Researcher: The target is a DUF4440 domain-containing protein from Alphaproteobacteria, with this sequence: MMDDGKVWSGEKRFWLEGSEAFDALMDDECLMVFPGMGVMPAMETRDALRHAPRWSSVDFADCKIARPDADTLVLAYKAEGHRDGDTPYRAYCSSTYRCHDHRWKLVQHQQTPLR

The starting nanobody, numbered sequentially along its chain, is: QVQLQESGGGLVMTGGSLRLSCAVSGRTLSTFAVAWFRQAPGKEREFVSGMYWIRGITYSADSVKDRFTISRDKTKNTVYLQMNSLKPEDTAVYYCAARDAFQGYDESDPDDYKYWGQGTQVTVSS

This is the structural model for those sequences.
């Protein structure tokens, strides 16, 4: 079972690394929901975000993990992302991971922007 | 850096049509929304219509959604505003603006848009 610290470190990689994290940690069947972009399958997500500016830092708060079974993780958290020269971006987020062949991959992520 | 250049403004009679263009240069638009705002003399800048670039999802002010259509040409990195059934109250300077989808929250608030064009005048005569 992946420990909580590794789970949260992995989640931060999606914010900080962008396409490298998607390539390493996102399942090919993953569904993503982002502000203004609707529902995006994994391939479309990689294409849309390939050249997006990376977050220079991100803070997580209200972090919760649910473990419905040994092969499923569900994360819920509040994120505050920072980019140089921009106001912080804040959102409530959820992520679901599944384990196959001892590898944990993201299968669902959604962000709900905050004012 | 993103640069925006509007064109296509001019004088048109009530009931007429114009198509505005916003050429975008500087960087990839994959996570960007491009929107049109307008400002009539003595009024604040108001939202007209916008589009999230990669998926083509559009959003428009209720006052224009039946008459104005936003579209894009990916090969030219250009966003268009087709304005039909023009009225004198549509007279304004029209501005193209851009924001990253992850910047700000209110699609209709000019303060959430980081990049702005110079504007193009649209005058609708009675």
């Amino acid at each position: 079972m992946m420990d909580d610290g590794k789970v949260w470190s992995g989640e931060k990689r999606f914010w900080l690394e962008g396409s490298e994290a998607f390539d390493a940690l996102m399942d090919d069947e993953c569904l993503m929901v982002f502000p203004g972009m609707g529902v995006m399958p994994a391939m479309e997500t990689r294409d849309a975000l390939r050249h997006a500016p990376r977050w220079s830092s991100v803070d997580f708060a209200d972090c919760k993990i649910a473990r419905p079974d040994a092969d499923t993780l569900v994360l819920a958290y509040k994120a505050e992302g920072h980019r140089d020269g921009d106001t912080p971006y804040r959102a409530y987020c959820s992520s679901t991971y599944r384990c196959h062949d001892h590898r944990w991959k993201l299968v669902q992520h959604q962000q709900t922007p905050l004012r | 850096q993103v640069q925006l250049q509007e064109s296509g403004g001019g004088l048109v009679m009530t009931g007429g049509s114009l198509r505005l263009s916003c050429a975008v240069s500087g960087r990839t638009l994959s996570t960007f929304a491009v929107a049109w705002f307008r400002q009539a003399p003595g009024k604040e800048r108001e939202f007209v219509s916008g589009m999230y670039w990669i998926r083509g999802i559009t959003y428009s002010a209720d006052s224009v959604k039946d008459r104005f259509t936003i579209s894009r040409d990916k090969t030219k990195n250009t966003v268009y505003l087709q304005m039909n059934s023009l009225k004198p109250e549509d007279t304004a300077v029209y501005y193209c603006a851009a924001r990253d989808a992850f910047q700000g929250y209110d699609e209709s608030d000019p303060d959430d848009y980081k990049y702005w064009g110079q504007g193009t005048q649209v005058t609708v005569s009675s």

Modeller: Every structure and outcome here comes from a prediction rather than an experiment.

Researcher: What happens with Tyr52Leu + Ile54Tyr in the binder's CDR2?

Modeller: This mutant is predicted to bind better and becomes the parent sequence. Ile54 rested against the target's Ala48, whereas Tyr54 also reaches Met40 and Glu44 and hydrogen-bonds to Asp47. A broad ring with a hydroxyl plausibly suits this partly greasy, partly acidic patch. Position 52 shifts from the target's Gly36 to Met37, and the binder's Ala101 and Phe102 gain backbone hydrogen bonds to Met37 and Gly36, although its Arg55 loses a salt bridge to Glu44. Neither edit can be credited alone.

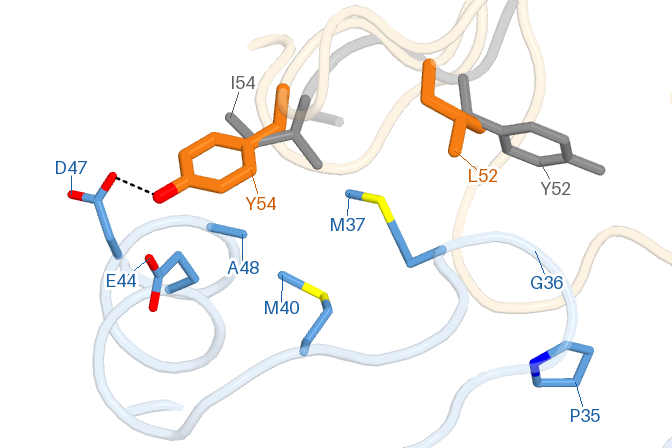
Ile54Tyr + Tyr52Leu near target Gly36, Met37, Met40, Glu44, Asp47 and Ala48, with old side chains gray, new ones orange and target residues blue. These views use one predicted model apiece and draw its polar contacts as dashes; some don't hold up in repeat predictions, and the text doesn't count them.

Researcher: And Tyr54Arg at that same position?

Modeller: Predicted binding is much weaker, and no reliable bound arrangement emerges. Arginine might seem a natural partner for the target's Glu44 and Asp47, but its charge apparently cannot replace the ring's packing.

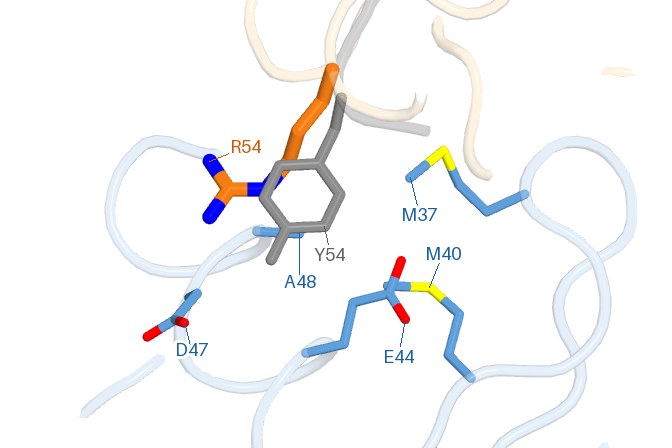
Tyr54Arg beside target Met40, Glu44, Asp47 and Ala48.

Researcher: How does Ala101Asn + Tyr105Ile in CDR3 fare?

Modeller: The pair is predicted to be severely damaging, leaving the binder's placement uncertain. In the parent sequence, Ala101 sits against the target's Met37, and Tyr105 lies on its Pro113 and Arg115. Crowding the first site with a polar group or removing the ring from the second could each be responsible.

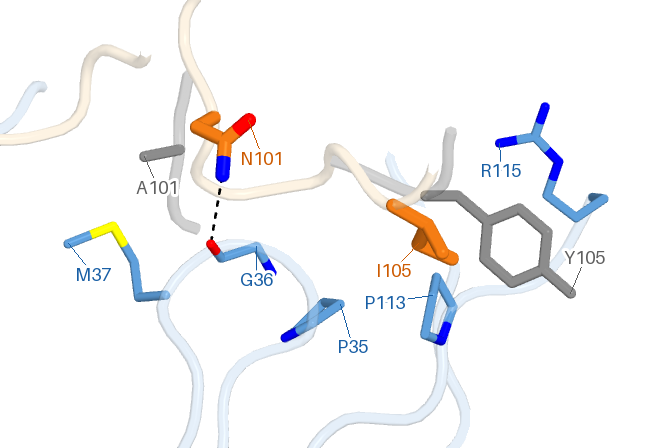
Ala101Asn + Tyr105Ile with target Met37, Pro113 and Arg115.

Researcher: What about Leu52Tyr + Phe102Gly?

Modeller: It is predicted to bind far worse, with no trustworthy model of the complex. Leu52 touched the target's Met37, while Phe102 nestled among its Phe34, Met37, Met40 and Leu49. Glycine would leave that hydrophobic pocket empty. Since the starting design accommodated Tyr52, I suspect the missing phenyl ring, though the edits are not separated.

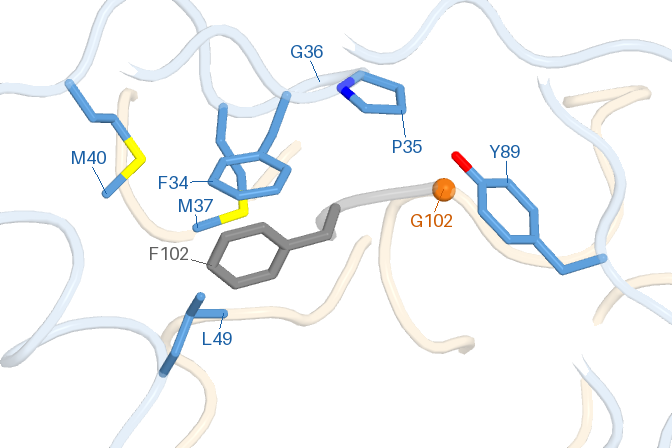
Phe102Gly among target Phe34, Met37, Met40 and Leu49.

Researcher: What does Arg27Ser do in CDR1?

Modeller: Predicted binding is essentially unchanged, so the parent sequence stays. Arg27 only grazed the target's His51, Ala52 and Pro53, and serine makes no lasting contact. The binder's Gln103 picks up the target's Trp55, and its Gly104 gains a backbone hydrogen bond to Gly36, without net benefit.

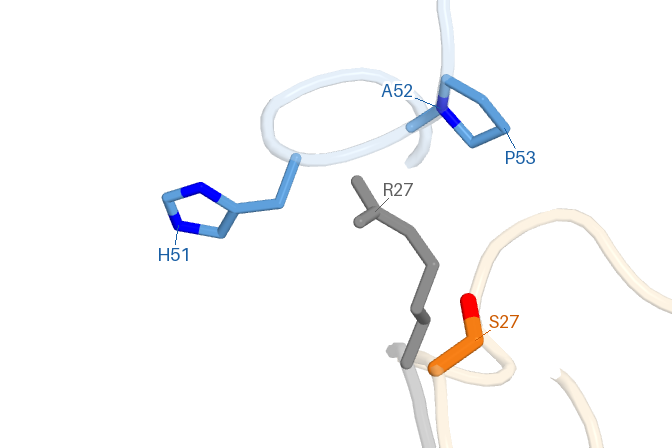
Arg27Ser near target His51, Ala52 and Pro53.

Researcher: And Arg27Tyr?

Modeller: That mutant is predicted to bind worse. Like serine, tyrosine finds no stable partner. Elsewhere, the binder's Tyr54 loses its hydrogen bond to the target's Asp47, while Arg55 regains its salt bridge to Glu44 and Gln103 meets Trp55. The lost bond may matter, but the contacts do not clearly explain the decline.

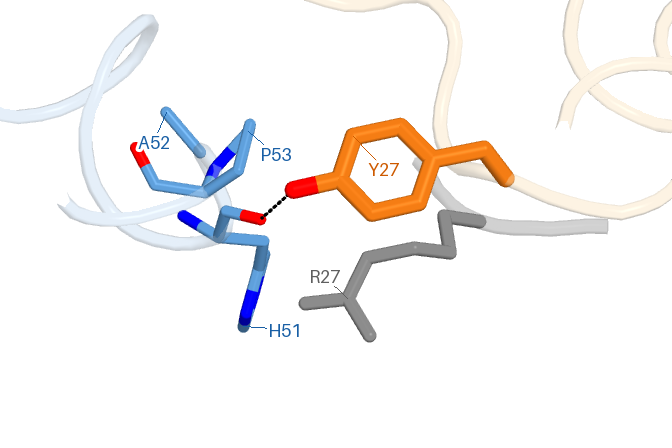
Arg27Tyr alongside target His51, Ala52 and Pro53.

Researcher: How does Phe32Leu + Gln103Tyr compare?

Modeller: The combination is predicted to be advantageous, and both edits enter the parent sequence. In CDR3, Gln103 leaned on the target's Tyr89, while Tyr103 adds Phe34, Trp55 and Gln111. The binder's Gly104 also gains a backbone hydrogen bond to Gly36. A ring settling into an aromatic cluster is a plausible explanation. Neither residue at position 32 in CDR1 holds on to the target, but an indirect contribution remains possible.

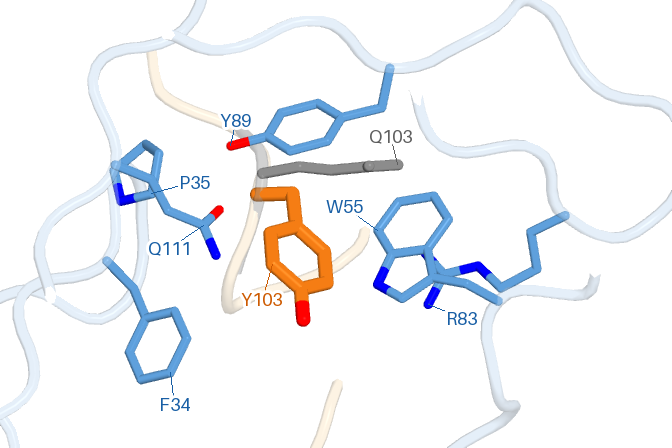
Gln103Tyr among target Phe34, Trp55, Tyr89 and Gln111.

Researcher: What comes of Arg27Phe on this background?

Modeller: It is predicted to be tolerated, without a gain, and is not kept. In this parent sequence, Arg27 rests on the target's Pro53 but lies near the similarly charged Arg83. Phenylalanine gives up both the contact and the possible repulsion, which may cancel out or simply matter little.

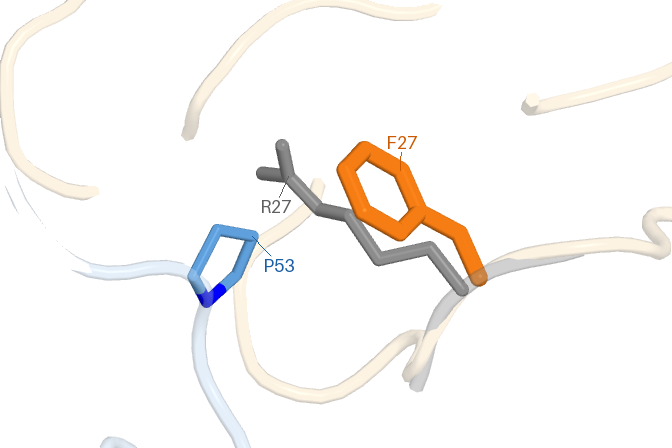
Arg27Phe near target Pro53.

Researcher: What about Arg55Lys in CDR2?

Modeller: Predicted binding is stronger, so Lys55 joins the parent sequence. Like arginine, it hydrogen-bonds to the backbone of the target's Met37 and Val39 and lies against Met37, but it also reaches Met40. Its slimmer tip may fit this spot more closely while still donating to backbone carbonyls. The binder's Lys114 loses some packing against the target's Asp86.

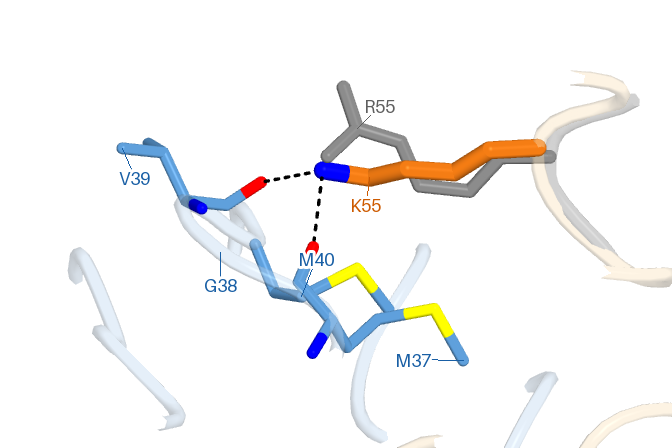
Arg55Lys beside target Met37, Val39 and Met40.

Researcher: How does Phe102His + Tyr103Phe turn out?

Modeller: This mutant is predicted to bind much worse, and its docking is unreliable. Histidine brings polarity to the position that filled the target's hydrophobic pocket, while phenylalanine removes the hydroxyl from the ring beside its Trp55, Tyr89 and Gln111. Keeping rings at both positions is apparently insufficient, though I cannot say which edit costs more.

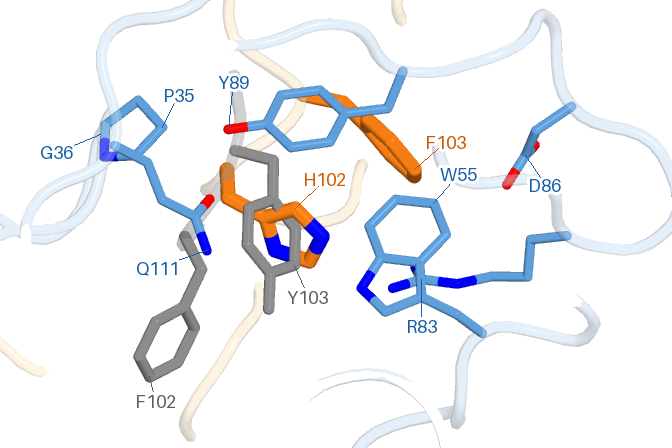
Phe102His + Tyr103Phe near target Gly36, Trp55, Tyr89 and Gln111.

Researcher: And Ser30Thr in CDR1?

Modeller: Predicted binding stays about level, and the parent sequence keeps serine. Both residues touch the target's Ala48 and hydrogen-bond to its backbone. Threonine preserves the hydroxyl, and its extra methyl seems to add nothing.

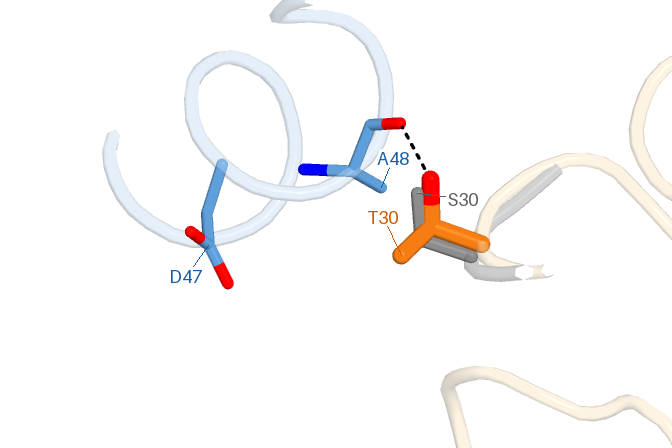
Ser30Thr next to target Asp47 and Ala48.

Researcher: What does Phe102Leu do?

Modeller: It is predicted to be damaging. Leucine retains the target's Phe34, Met37 and Leu49 and the backbone bond to Gly36, but no longer reaches Met40 or Ala48. The binder's Leu52 also slips off Met37, and a new hydrogen bond from its Tyr103 to Trp55 does not compensate. This suggests that the pocket needs a ring's size and shape as well as hydrophobicity.

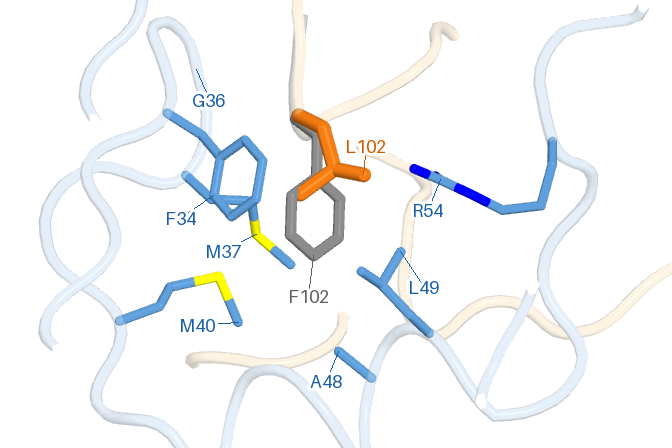
Phe102Leu among target Phe34, Met37, Met40, Ala48 and Leu49.

Researcher: What about Asp100Gly + Phe102Met?

Modeller: Predicted binding is far weaker, with no dependable placement on the target. Glycine removes Asp100's salt bridge to the target's Arg83 and may loosen CDR3, while methionine replaces the rigid pocket-filling ring with a flexible chain. Either or both could explain the drop.

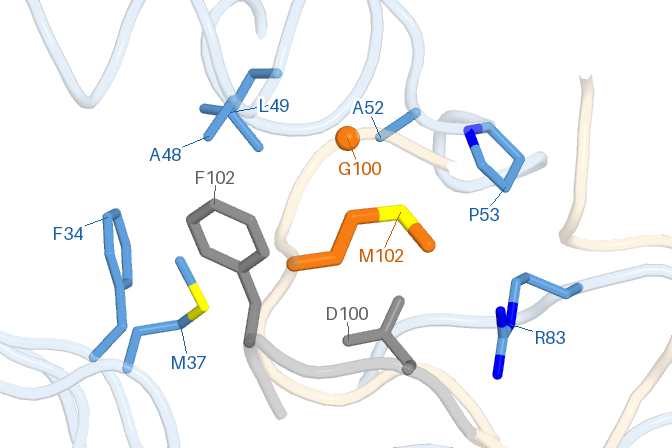
Asp100Gly + Phe102Met with target Phe34, Met37, Leu49 and Arg83.

Researcher: And Asp100Glu by itself?

Modeller: The mutant is predicted to bind worse. Glutamate still forms the salt bridge to the target's Arg83, so the contacts do not account for this. Perhaps the longer side chain pairs less comfortably or supports the loop less well.

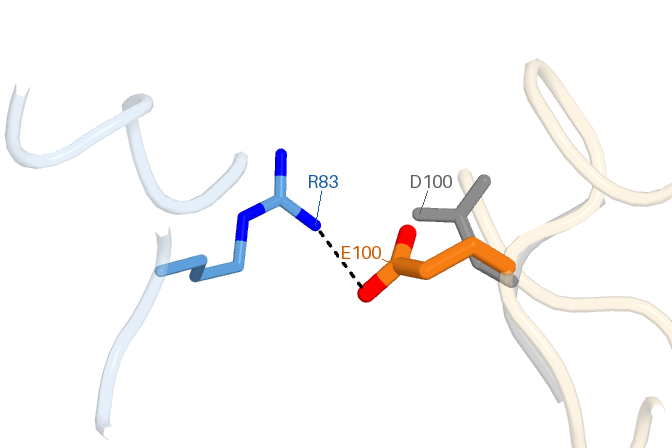
Asp100Glu facing target Arg83.

Researcher: What is the result of Tyr54Asp + Gly104Leu?

Modeller: Together they are predicted to be highly damaging. Asp54 keeps none of tyrosine's contacts, and the target's Glu44 and Asp47 could repel it. The binder's Ser30 also lets go of Ala48, which Thr31 now touches. Leu104 preserves glycine's backbone bond to the target's Gly36, so position 54 is the likelier cause, although strain from leucine cannot be excluded.

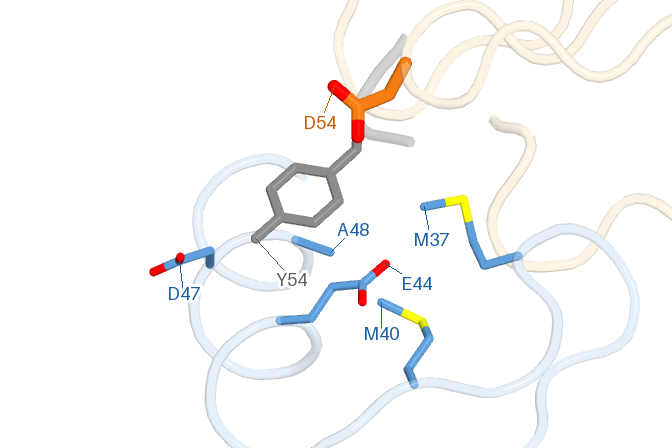
Tyr54Asp near target Met40, Glu44, Asp47 and Ala48.

Researcher: How does Tyr54Arg behave in the current parent sequence?

Modeller: Again it is predicted to bind far worse, but this time there is a complex to interpret. Arg54 forms a salt bridge with the target's Asp47 and touches Ala48, yet loses Met40 and Glu44. The binder's Ser30 also stops packing against Ala48. Tyrosine's broad coverage appears more valuable here than a charge pair.

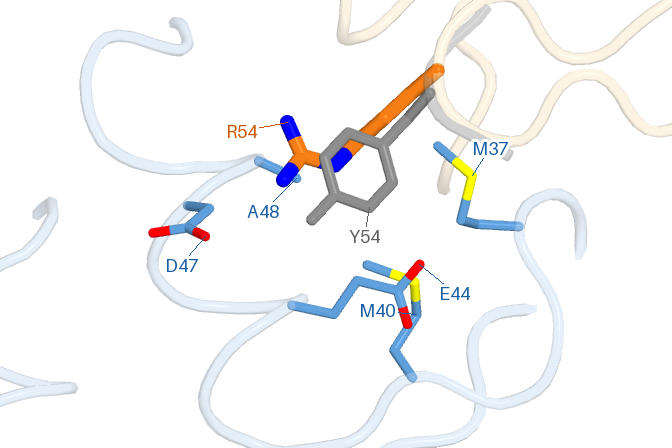
Tyr54Arg with target Met40, Glu44, Asp47 and Ala48.

Researcher: And Ser30Gly?

Modeller: Predicted binding is weaker. Glycine loses the hydrogen bond to the backbone of the target's Ala48 and merely brushes that residue and Met37, while the binder's Tyr54 gains contact with Met37. Since threonine is tolerated, the hydroxyl probably matters, although added flexibility could contribute.

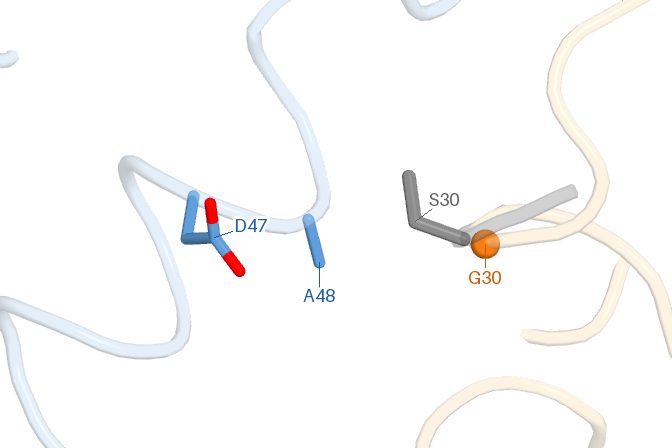
Ser30Gly beside target Asp47 and Ala48.

Researcher: Which design is best overall?

Modeller: The one carrying Phe32Leu + Tyr52Leu + Ile54Tyr + Arg55Lys + Gln103Tyr. It is predicted to bind far better than the starting nanobody, with moderate confidence in the modelled interface. Its sequence is: QVQLQESGGGLVMTGGSLRLSCAVSGRTLSTLAVAWFRQAPGKEREFVSGMLWYKGITYSADSVKDRFTISRDKTKNTVYLQMNSLKPEDTAVYYCAARDAFYGYDESDPDDYKYWGQGTQVTVSS

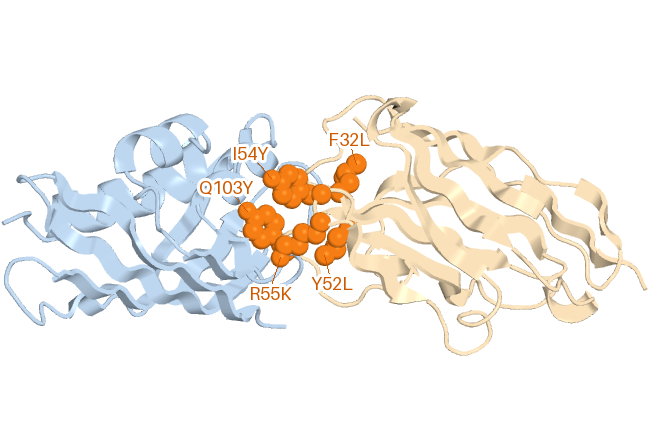
The whole final complex, with the target pale blue, the binder pale orange and side chains that differ from the start as orange spheres.

Researcher: So what does this target want from a binder?

Modeller: The predictions favor aromatic side chains on neighbouring patches. The binder's Phe102 fills the pocket formed by the target's Phe34, Met37, Met40, Ala48 and Leu49, and Tyr54 covers Met40, Glu44, Asp47 and Ala48. Tyr103 meets the cluster around Trp55 and Tyr89, and Tyr105 lies on Pro35 and Pro113, though their support comes only from paired edits.

They also favor hydrogen bonds to the target's backbone: from Lys55 to Met37 and Val39, from serine or threonine at position 30 to Ala48, and from the CDR3 main chain to Gly36 and Met37. Aspartate is preferred over glutamate at position 100, opposite the target's Arg83. The binder's position 27 offers no predicted gain among the residues tried.

The changes to avoid are tyrosine at 27, glycine at 30, a smaller or more polar residue at 102, and trading the ring at 54 for a charge, even one that complements the target's acids.